# Reading a nanobody interface on UPF0102 protein HYY90_01705

A tryptophan on a helix is the landmark of this site on UPF0102 protein HYY90_01705, from unclassified Candidatus Omnitrophota. Beyond it, the helix gives way to a loop with twin prolines and then a strand, with the end of the chain nearby.

Target sequence: MATEPQRRLNGRTSSRQQLGARSEELAARVLTSRGYRIAARNVRYPVGELDLVAWDGDTLCFVEVRATSSSQWGGGLASITPDKRRRLIRAARWYLARGAEPPREVRFDVVAIQWDVPASPTSELVQGAFTAD

Starting nanobody: QVQLVESGGALVQPGGSLRLSCAASGFTSPIQIVRWYRQAPGKEREWVAGIIINTDYTSYEDSVEGRFTISRDDARNTVYLQMNSLKPEDTAVYYCAAYALDPSKRYRFYWGQGTQVTVSS

Co-folded model of the target and the binder:
């Protein structure tokens, strides 16, 4: 089972970091294939972080990237805690406080990625996954 | 009826000061963000400053940082732009825009009509 490609000296931390980076890249490609235009990636503020910011037409979308292993499938959206939602909403407000072109509308989306088959992951885009109230 | 009204625009000499007001009325949900924009003749509208309501977060475009200050008066539901050390290149129509929920629970920006600022000797 333990294949050489996945074994590393600091494998757990490096594998998690690599999975996160791979997931973000895949999510960006999913979004652009659906006609989104990526505006920003990995935006960090003291109040929180934004994985991807992208335009869907005139709507500015804050896109959270979720990734799971094959053993963890079973409702990716259900694992977005209220605390995580608050951090995302706060970070989005910091992003929205500046910028040359104000959006007509704002939306929160999720890209969920399953890595149950490492060479052939599956993805799902959920538009409007939650609201900012 | 949601409304944003800018006021305080005037003719002023270089080095002078003005205070713009953006008064909001008719909003059924709390305003989350206010931005100031300006548009000079023949140019695209540009962002000037922003404030996140109920926080101490303010942000400024580079050319106005240190000269302009955005602030708020929650009791009057009004946001201000204090403009000091004014220069001829600050001449523009100034607009405020407010980020809030509309009745259909969608966040959008609402715009005022603008107020003219002219800096010339």
């Amino acid at each position: 089972m333990a294949t050489e490609p996945q074994r590393r000296l600091n494998g757990r931390t490096s594998s998690r970091q690599q999975l996160g980076a791979r997931s973000e890249e895949l999510a960006a490609r999913v979004l652009t294939s659906r006609g989104y235009r990526i505006a920003a990636r990995n935006v960090r503020y003291p109040v929180g972080e934004l994985d991807l910011v992208a335009w869907d037409g005139d709507t500015l979308c804050f896109v959270e990237v979720r990734a799971t292993s094959s053993s963890q499938w079973g409702g990716g959206l259900a694992s977005i805690t209220p605390d995580k939602r608050r951090r995302l909403i706060r970070a989005a407000r910091w992003y929205l406080a500046r910028g040359a072109e104000p959006p007509r509308e704002v939306r929160f989306d999720v890209v969920a990625i399953q890595w149950d088959v490492p060479a052939s992951p599956t993805s799902e885009l959920v538009q409007g996954a939650f609201t900012a109230d | 009826q949601v409304q944003l009204v800018e006021s305080g625009g005037a003719l002023v000499q270089p080095g002078g000061s003005l205070r713009l007001s953006c008064a909001a009325s008719g909003f059924t949900s709390p305003i989350q963000i206010v931005r100031w924009y300006r548009q000079a003749p023949g140019k695209e509208r540009e962002w000037v400053a922003g404030i996140i309501i109920n926080t101490d977060y303010t942000s400024y475009e580079d050319s106005v940082e240190g000269r302009f200050t955005i602030s708020r008066d929650d009791a009057r539901n009004t946001v201000y732009l204090q403009m000091n050390s004014l220069k001829p290149e600050d001449t523009a129509v100034y607009y405020c825009a407010a980020y809030a929920l509309d009745p259909s629970k969608r966040y959008r920006f609402y715009w005022g009509q603008g107020t003219q600022v002219t800096v010339s000797s």

All structures and binding outcomes here are computational estimates, and none has been measured. Each trial is compared with the working design, the best variant so far. Numbering runs sequentially along each chain rather than following an antibody scheme.

## Y99F

Does the nanobody's CDR3 tyrosine need its hydroxyl? Y99F leaves predicted binding about the same, so Y99 stays. Either ring rests against target L96 and V106, suggesting that the hydroxyl adds little.

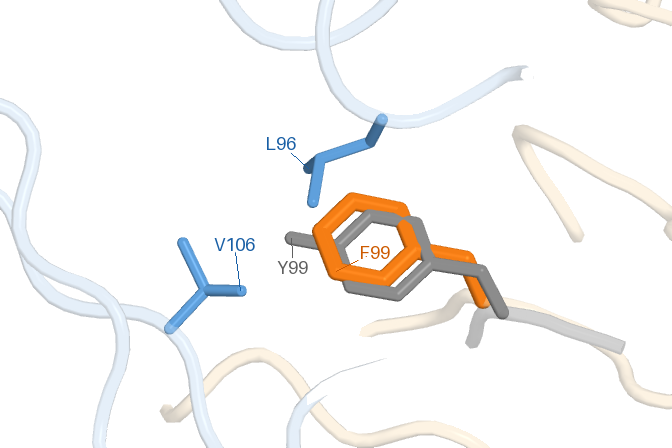
Y99F is shown with the old side chain gray, the new one orange, and target L96 and V106 blue. Dashes in these pictures mark polar contacts in a single prediction; the text follows the consensus of the predictions, so the two can differ.

## I33F

What happens when a CDR1 isoleucine becomes aromatic? I33F is predicted to diminish binding sharply and is dropped. Isoleucine lies against R93, L96 and A97 on the target helix, whereas the variant cannot be placed reliably. The ring may be too bulky for that space.

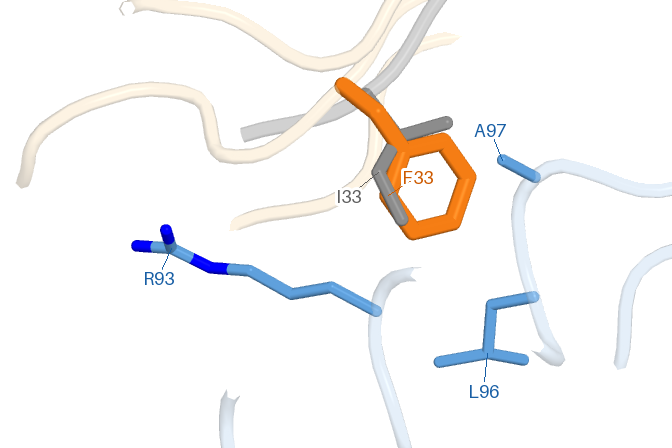
I33F appears beside target R93, L96 and A97.

## F109L

How does leucine compare with phenylalanine late in CDR3? F109L is predicted to boost binding greatly and enters the working design. Phenylalanine touches target P102 and P103, while leucine touches P102 and R104.

Nearby, binder Y99 leaves target V106 for P103, hydrogen bonding to its backbone, and binder L101 reaches target A132. Binder Y107 loses its backbone bond to V106. The smaller side chain may let CDR3 settle more comfortably against the proline loop.

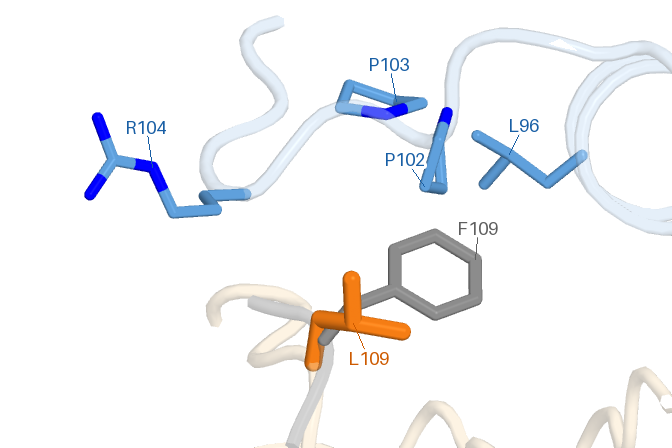
F109L is drawn with target L96, P102, P103 and R104.

## I52G

What if a CDR2 isoleucine becomes glycine? Predicted binding diminishes steeply with I52G, so I52 remains. Isoleucine covers target R93, A97 and the landmark tryptophan, W94, but glycine only grazes A97. Binder L101 also loses target A132. The helix probably needs this nonpolar cover.

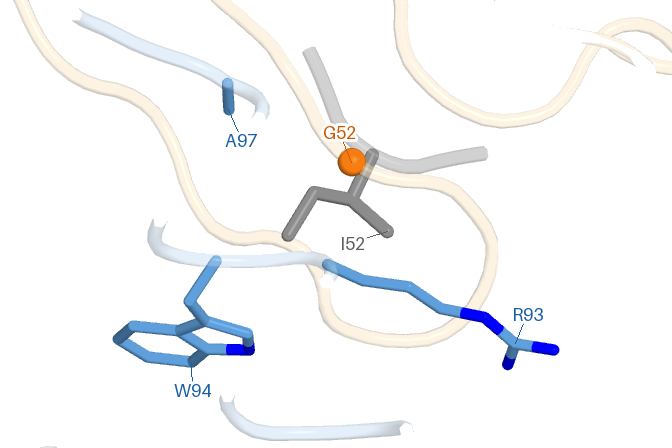
I52G faces target R93, W94 and A97.

## Y107D

How does a negative charge fare in CDR3? Y107D is predicted to diminish binding greatly and is set aside. Tyrosine lies against target L96, V106 and A132, and aspartate trades these contacts for a salt bridge with R93. The charge pair apparently cannot repay the loss of nonpolar contact.

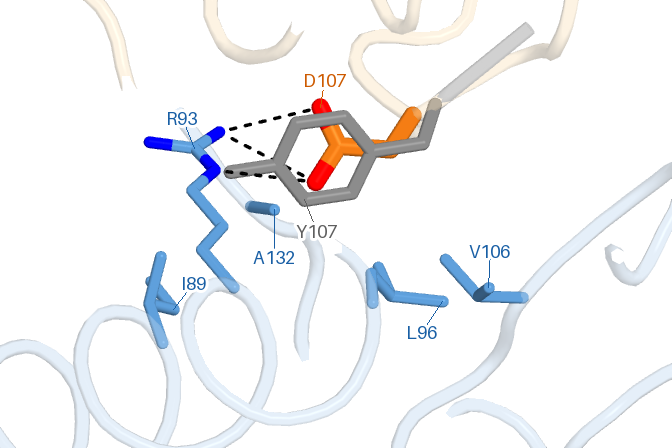
Y107D sits among target I89, R93, L96, V106 and A132.

## S59G+Y99D

What comes of pairing glycine in CDR2 with aspartate in CDR3? S59G+Y99D strongly diminishes predicted binding, and neither substitution is kept. In the working design, S59 hydrogen bonds to the backbone of target A97, and Y99 engages target L96 and P103. The variant has no dependable modelled arrangement. A charge beside nonpolar residues could be costly, but the two effects cannot be separated.

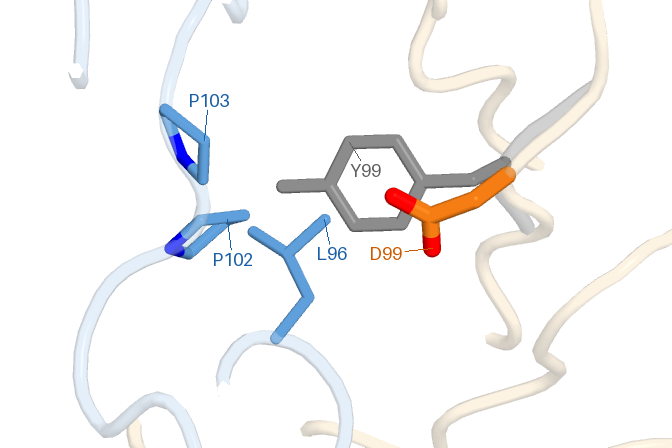
Y99D is shown near target L96, P102 and P103.

## Y99W+Y107F

Does the kind of aromatic ring in CDR3 matter? Y99W+Y107F is predicted to diminish binding, so both tyrosines stay. Tryptophan keeps the backbone bond to target P103 and adds P102, while phenylalanine retains target V106 and A132. Both positions lose target L96.

Elsewhere, the binder gains contacts with target G99 and R93, but its I33 loses A97 and its R35 slips off P102. Uncovering L96 may contribute, though neither substitution can be blamed alone.

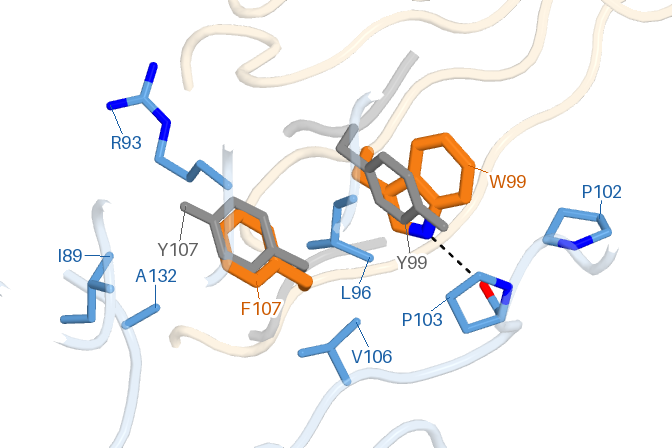
Y99W+Y107F appears with target residues including L96, P102, P103, V106 and A132.

## I33V+Y107L

What do smaller aliphatic side chains do in CDR1 and CDR3? I33V+Y107L is predicted to boost binding, and both substitutions are carried forward. Valine keeps target R93 and A97 but releases L96. Leucine gives up target L96 and A132, stays against V106, and restores the backbone hydrogen bond to it.

Binder Q32 also gains a bond to the backbone of target A132, and binder L101 replaces K105 against target D133. Better backbone pairing may explain the gain, which belongs to the pair jointly.

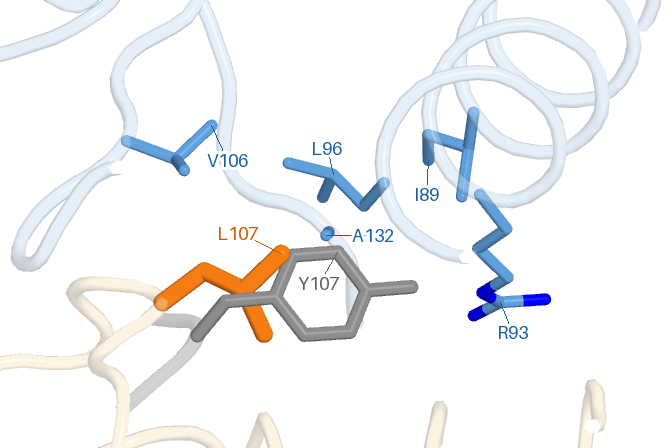
Y107L is drawn among target I89, R93, L96, V106 and A132.

## L109Y

How does tyrosine suit CDR3 position 109? L109Y is predicted to diminish binding markedly, and leucine is retained. Leucine touches target P102 and R104 and now pairs with the R104 backbone. Tyrosine keeps only P102, which binder R35 no longer touches. As with the original phenylalanine, a ring seems to fit poorly here.

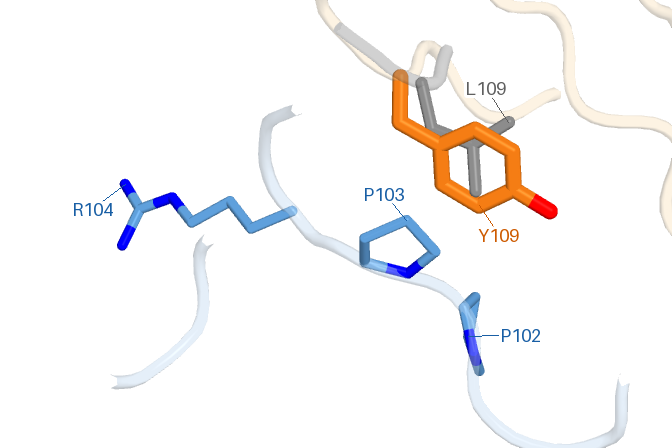
L109Y lies beside target P102, P103 and R104.

## V33K+S59L

What about lysine in CDR1 together with leucine in CDR2? With V33K+S59L, predicted binding diminishes sharply, and the pair is discarded. V33 meets target R93 and A97, while S59 touches R98 and bonds to the A97 backbone. No trustworthy placement emerges for the variant. Lysine near R93 could be repelled, and leucine lacks serine's hydroxyl, so either might contribute.

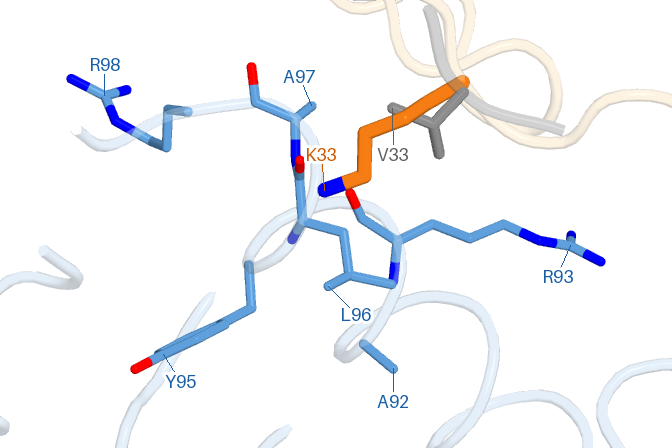
V33K is overlaid on the earlier design's pose, near target residues including R93, L96 and A97.

## Q32E

Does it matter whether CDR1 offers an amide or an acid? Q32E is predicted to diminish binding greatly, so Q32 stays. Glutamine hydrogen bonds to target R93 and the A132 backbone. Glutamate forms a salt bridge with R93 but loses A132, perhaps because its side chain cannot donate a hydrogen bond. Binder L107 gains contact with A132 while losing its backbone bond to target V106.

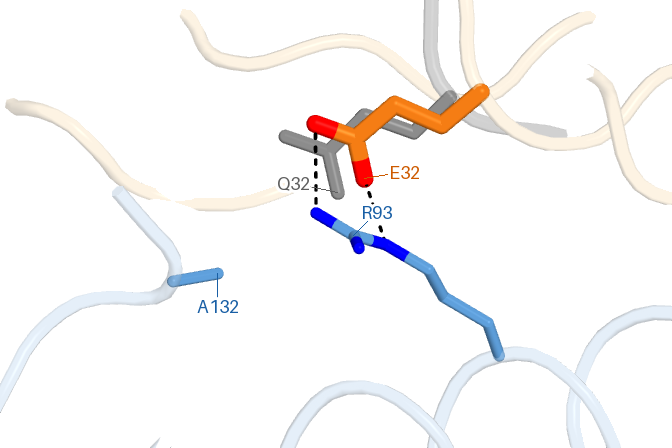
Q32E is shown with target R93 and A132.

## G50S

What follows when a CDR2 glycine gains a small polar side chain? G50S is predicted to boost binding and joins the working design. Glycine scarcely reaches target A97, whereas serine sits against it and hydrogen bonds to its backbone. This closer fit appears to outweigh the losses: binder S59 no longer bonds to A97, and framework W47 leaves target R98 and G99.

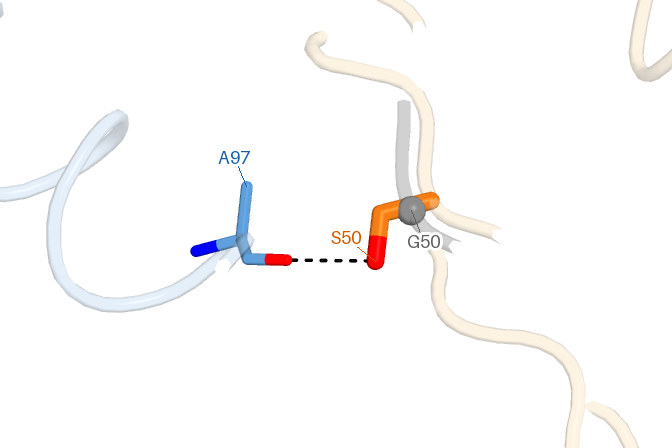
G50S appears next to target A97.

## R35S+Y99K

What if CDR1 gives up a positive charge and CDR3 acquires one? R35S+Y99K severely diminishes predicted binding and is not adopted. R35 hydrogen bonds to the target backbone at L96, R98 and G99 and touches P102, while Y99 covers L96 and P103. The variant's position on the target is uncertain. Serine is probably too short to replace arginine, and lysine may suit the nonpolar patch poorly, but neither is tested alone.

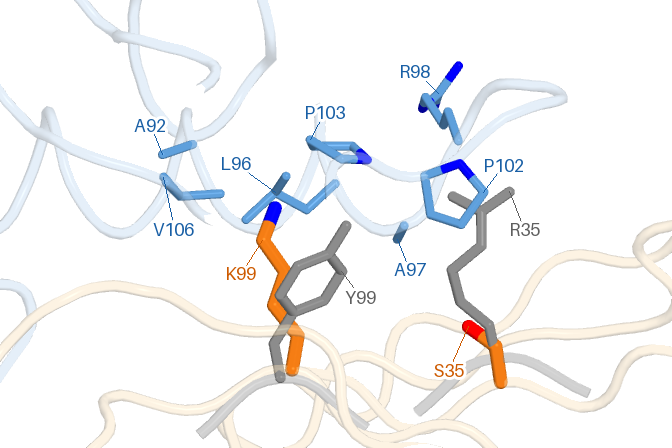
R35S+Y99K is overlaid on the earlier design's pose, near target residues including L96, R98, P102 and P103.

## L109F

How does the original phenylalanine behave in the altered CDR3? L109F is predicted to diminish binding greatly, so L109 remains. Both residues touch target P102 and R104 and pair with the R104 backbone. The variant even separates binder R106 from the like charge of target R107. These contacts do not explain the result, although it matches the earlier preference for leucine.

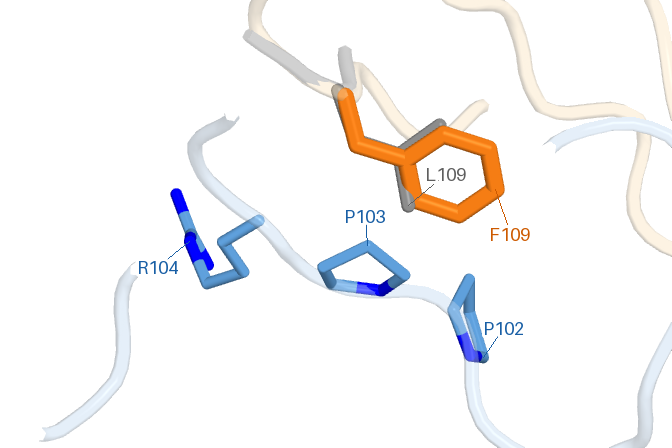
L109F is drawn beside target P102, P103 and R104.

## Y99F in a new setting

Does the tyrosine's hydroxyl matter in the current CDR3? Predicted binding is again essentially unchanged by Y99F, and tyrosine stays. Phenylalanine loses the bond to the target P103 backbone, still touches L96 and P103, and adds V106. Binder V33 reaches L96, while binder R35 and Y37 rearrange their contacts along the target loop. Gains and losses may simply balance.

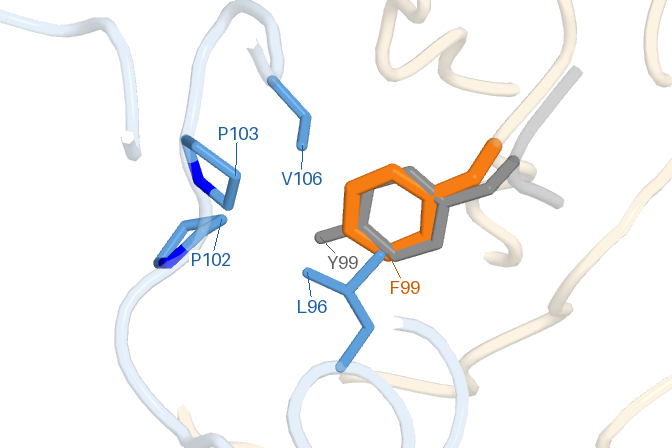
Y99F sits among target L96, P102, P103 and V106.

## I52Y+K105V

What results from tyrosine in CDR2 alongside valine in CDR3? I52Y+K105V is predicted to diminish binding steeply, leaving the working design as it is. I52 rests on target R93, W94 and A97, and K105 touches target T131. The variant yields no reliable complex. Tyrosine might crowd the helix, but K105V could also be responsible.

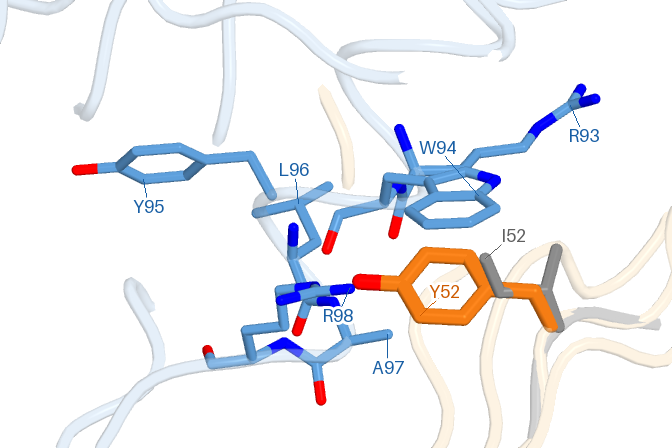
I52Y is overlaid on the earlier design's pose, near target residues including R93, W94 and A97.

## What this target wants from a binder

The best design of the series carries I33V+G50S+Y107L+F109L and is predicted to bind far better than the start, with a confidently modelled interface.

Final nanobody: QVQLVESGGALVQPGGSLRLSCAASGFTSPIQVVRWYRQAPGKEREWVASIIINTDYTSYEDSVEGRFTISRDDARNTVYLQMNSLKPEDTAVYYCAAYALDPSKRLRLYWGQGTQVTVSS

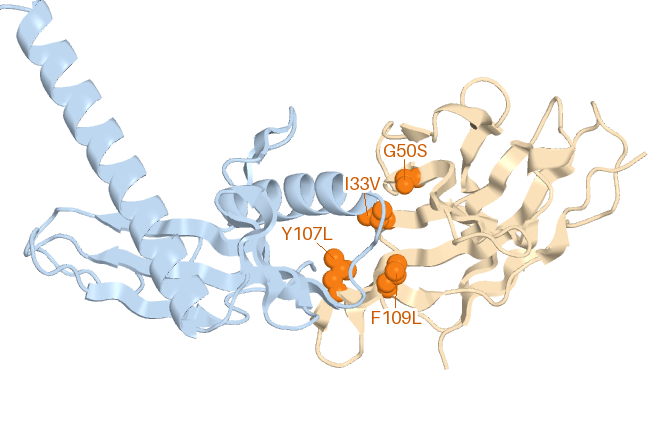
The final complex shows the target in pale blue and the binder in pale orange, with side chains that differ from the start as orange spheres.

Against the target helix, the predictions favor moderately sized aliphatic side chains at binder positions 33 and 52, and a small hydrogen bonding serine at 50. Binder Q32 links target R93 and A132, and R35 reaches the backbone where the helix ends. Binder Y57 lies against target W94, although no trial varies it.

Along the target loop and strand, they favor tyrosine or phenylalanine at binder position 99 and, most clearly, leucine at 109. Leucine at 107, supported only together with V33, joins L109 in pairing with the target backbone. Binder R106 and R108 form salt bridges with target E105, whose value is untested.

The predictions argue against phenylalanine at binder position 33, aromatic rings at 109, glycine at 52, and acids at 32 or 107, even when these pair with target R93. Overall, they favor close nonpolar fit supported by hydrogen bonds to the target's backbone.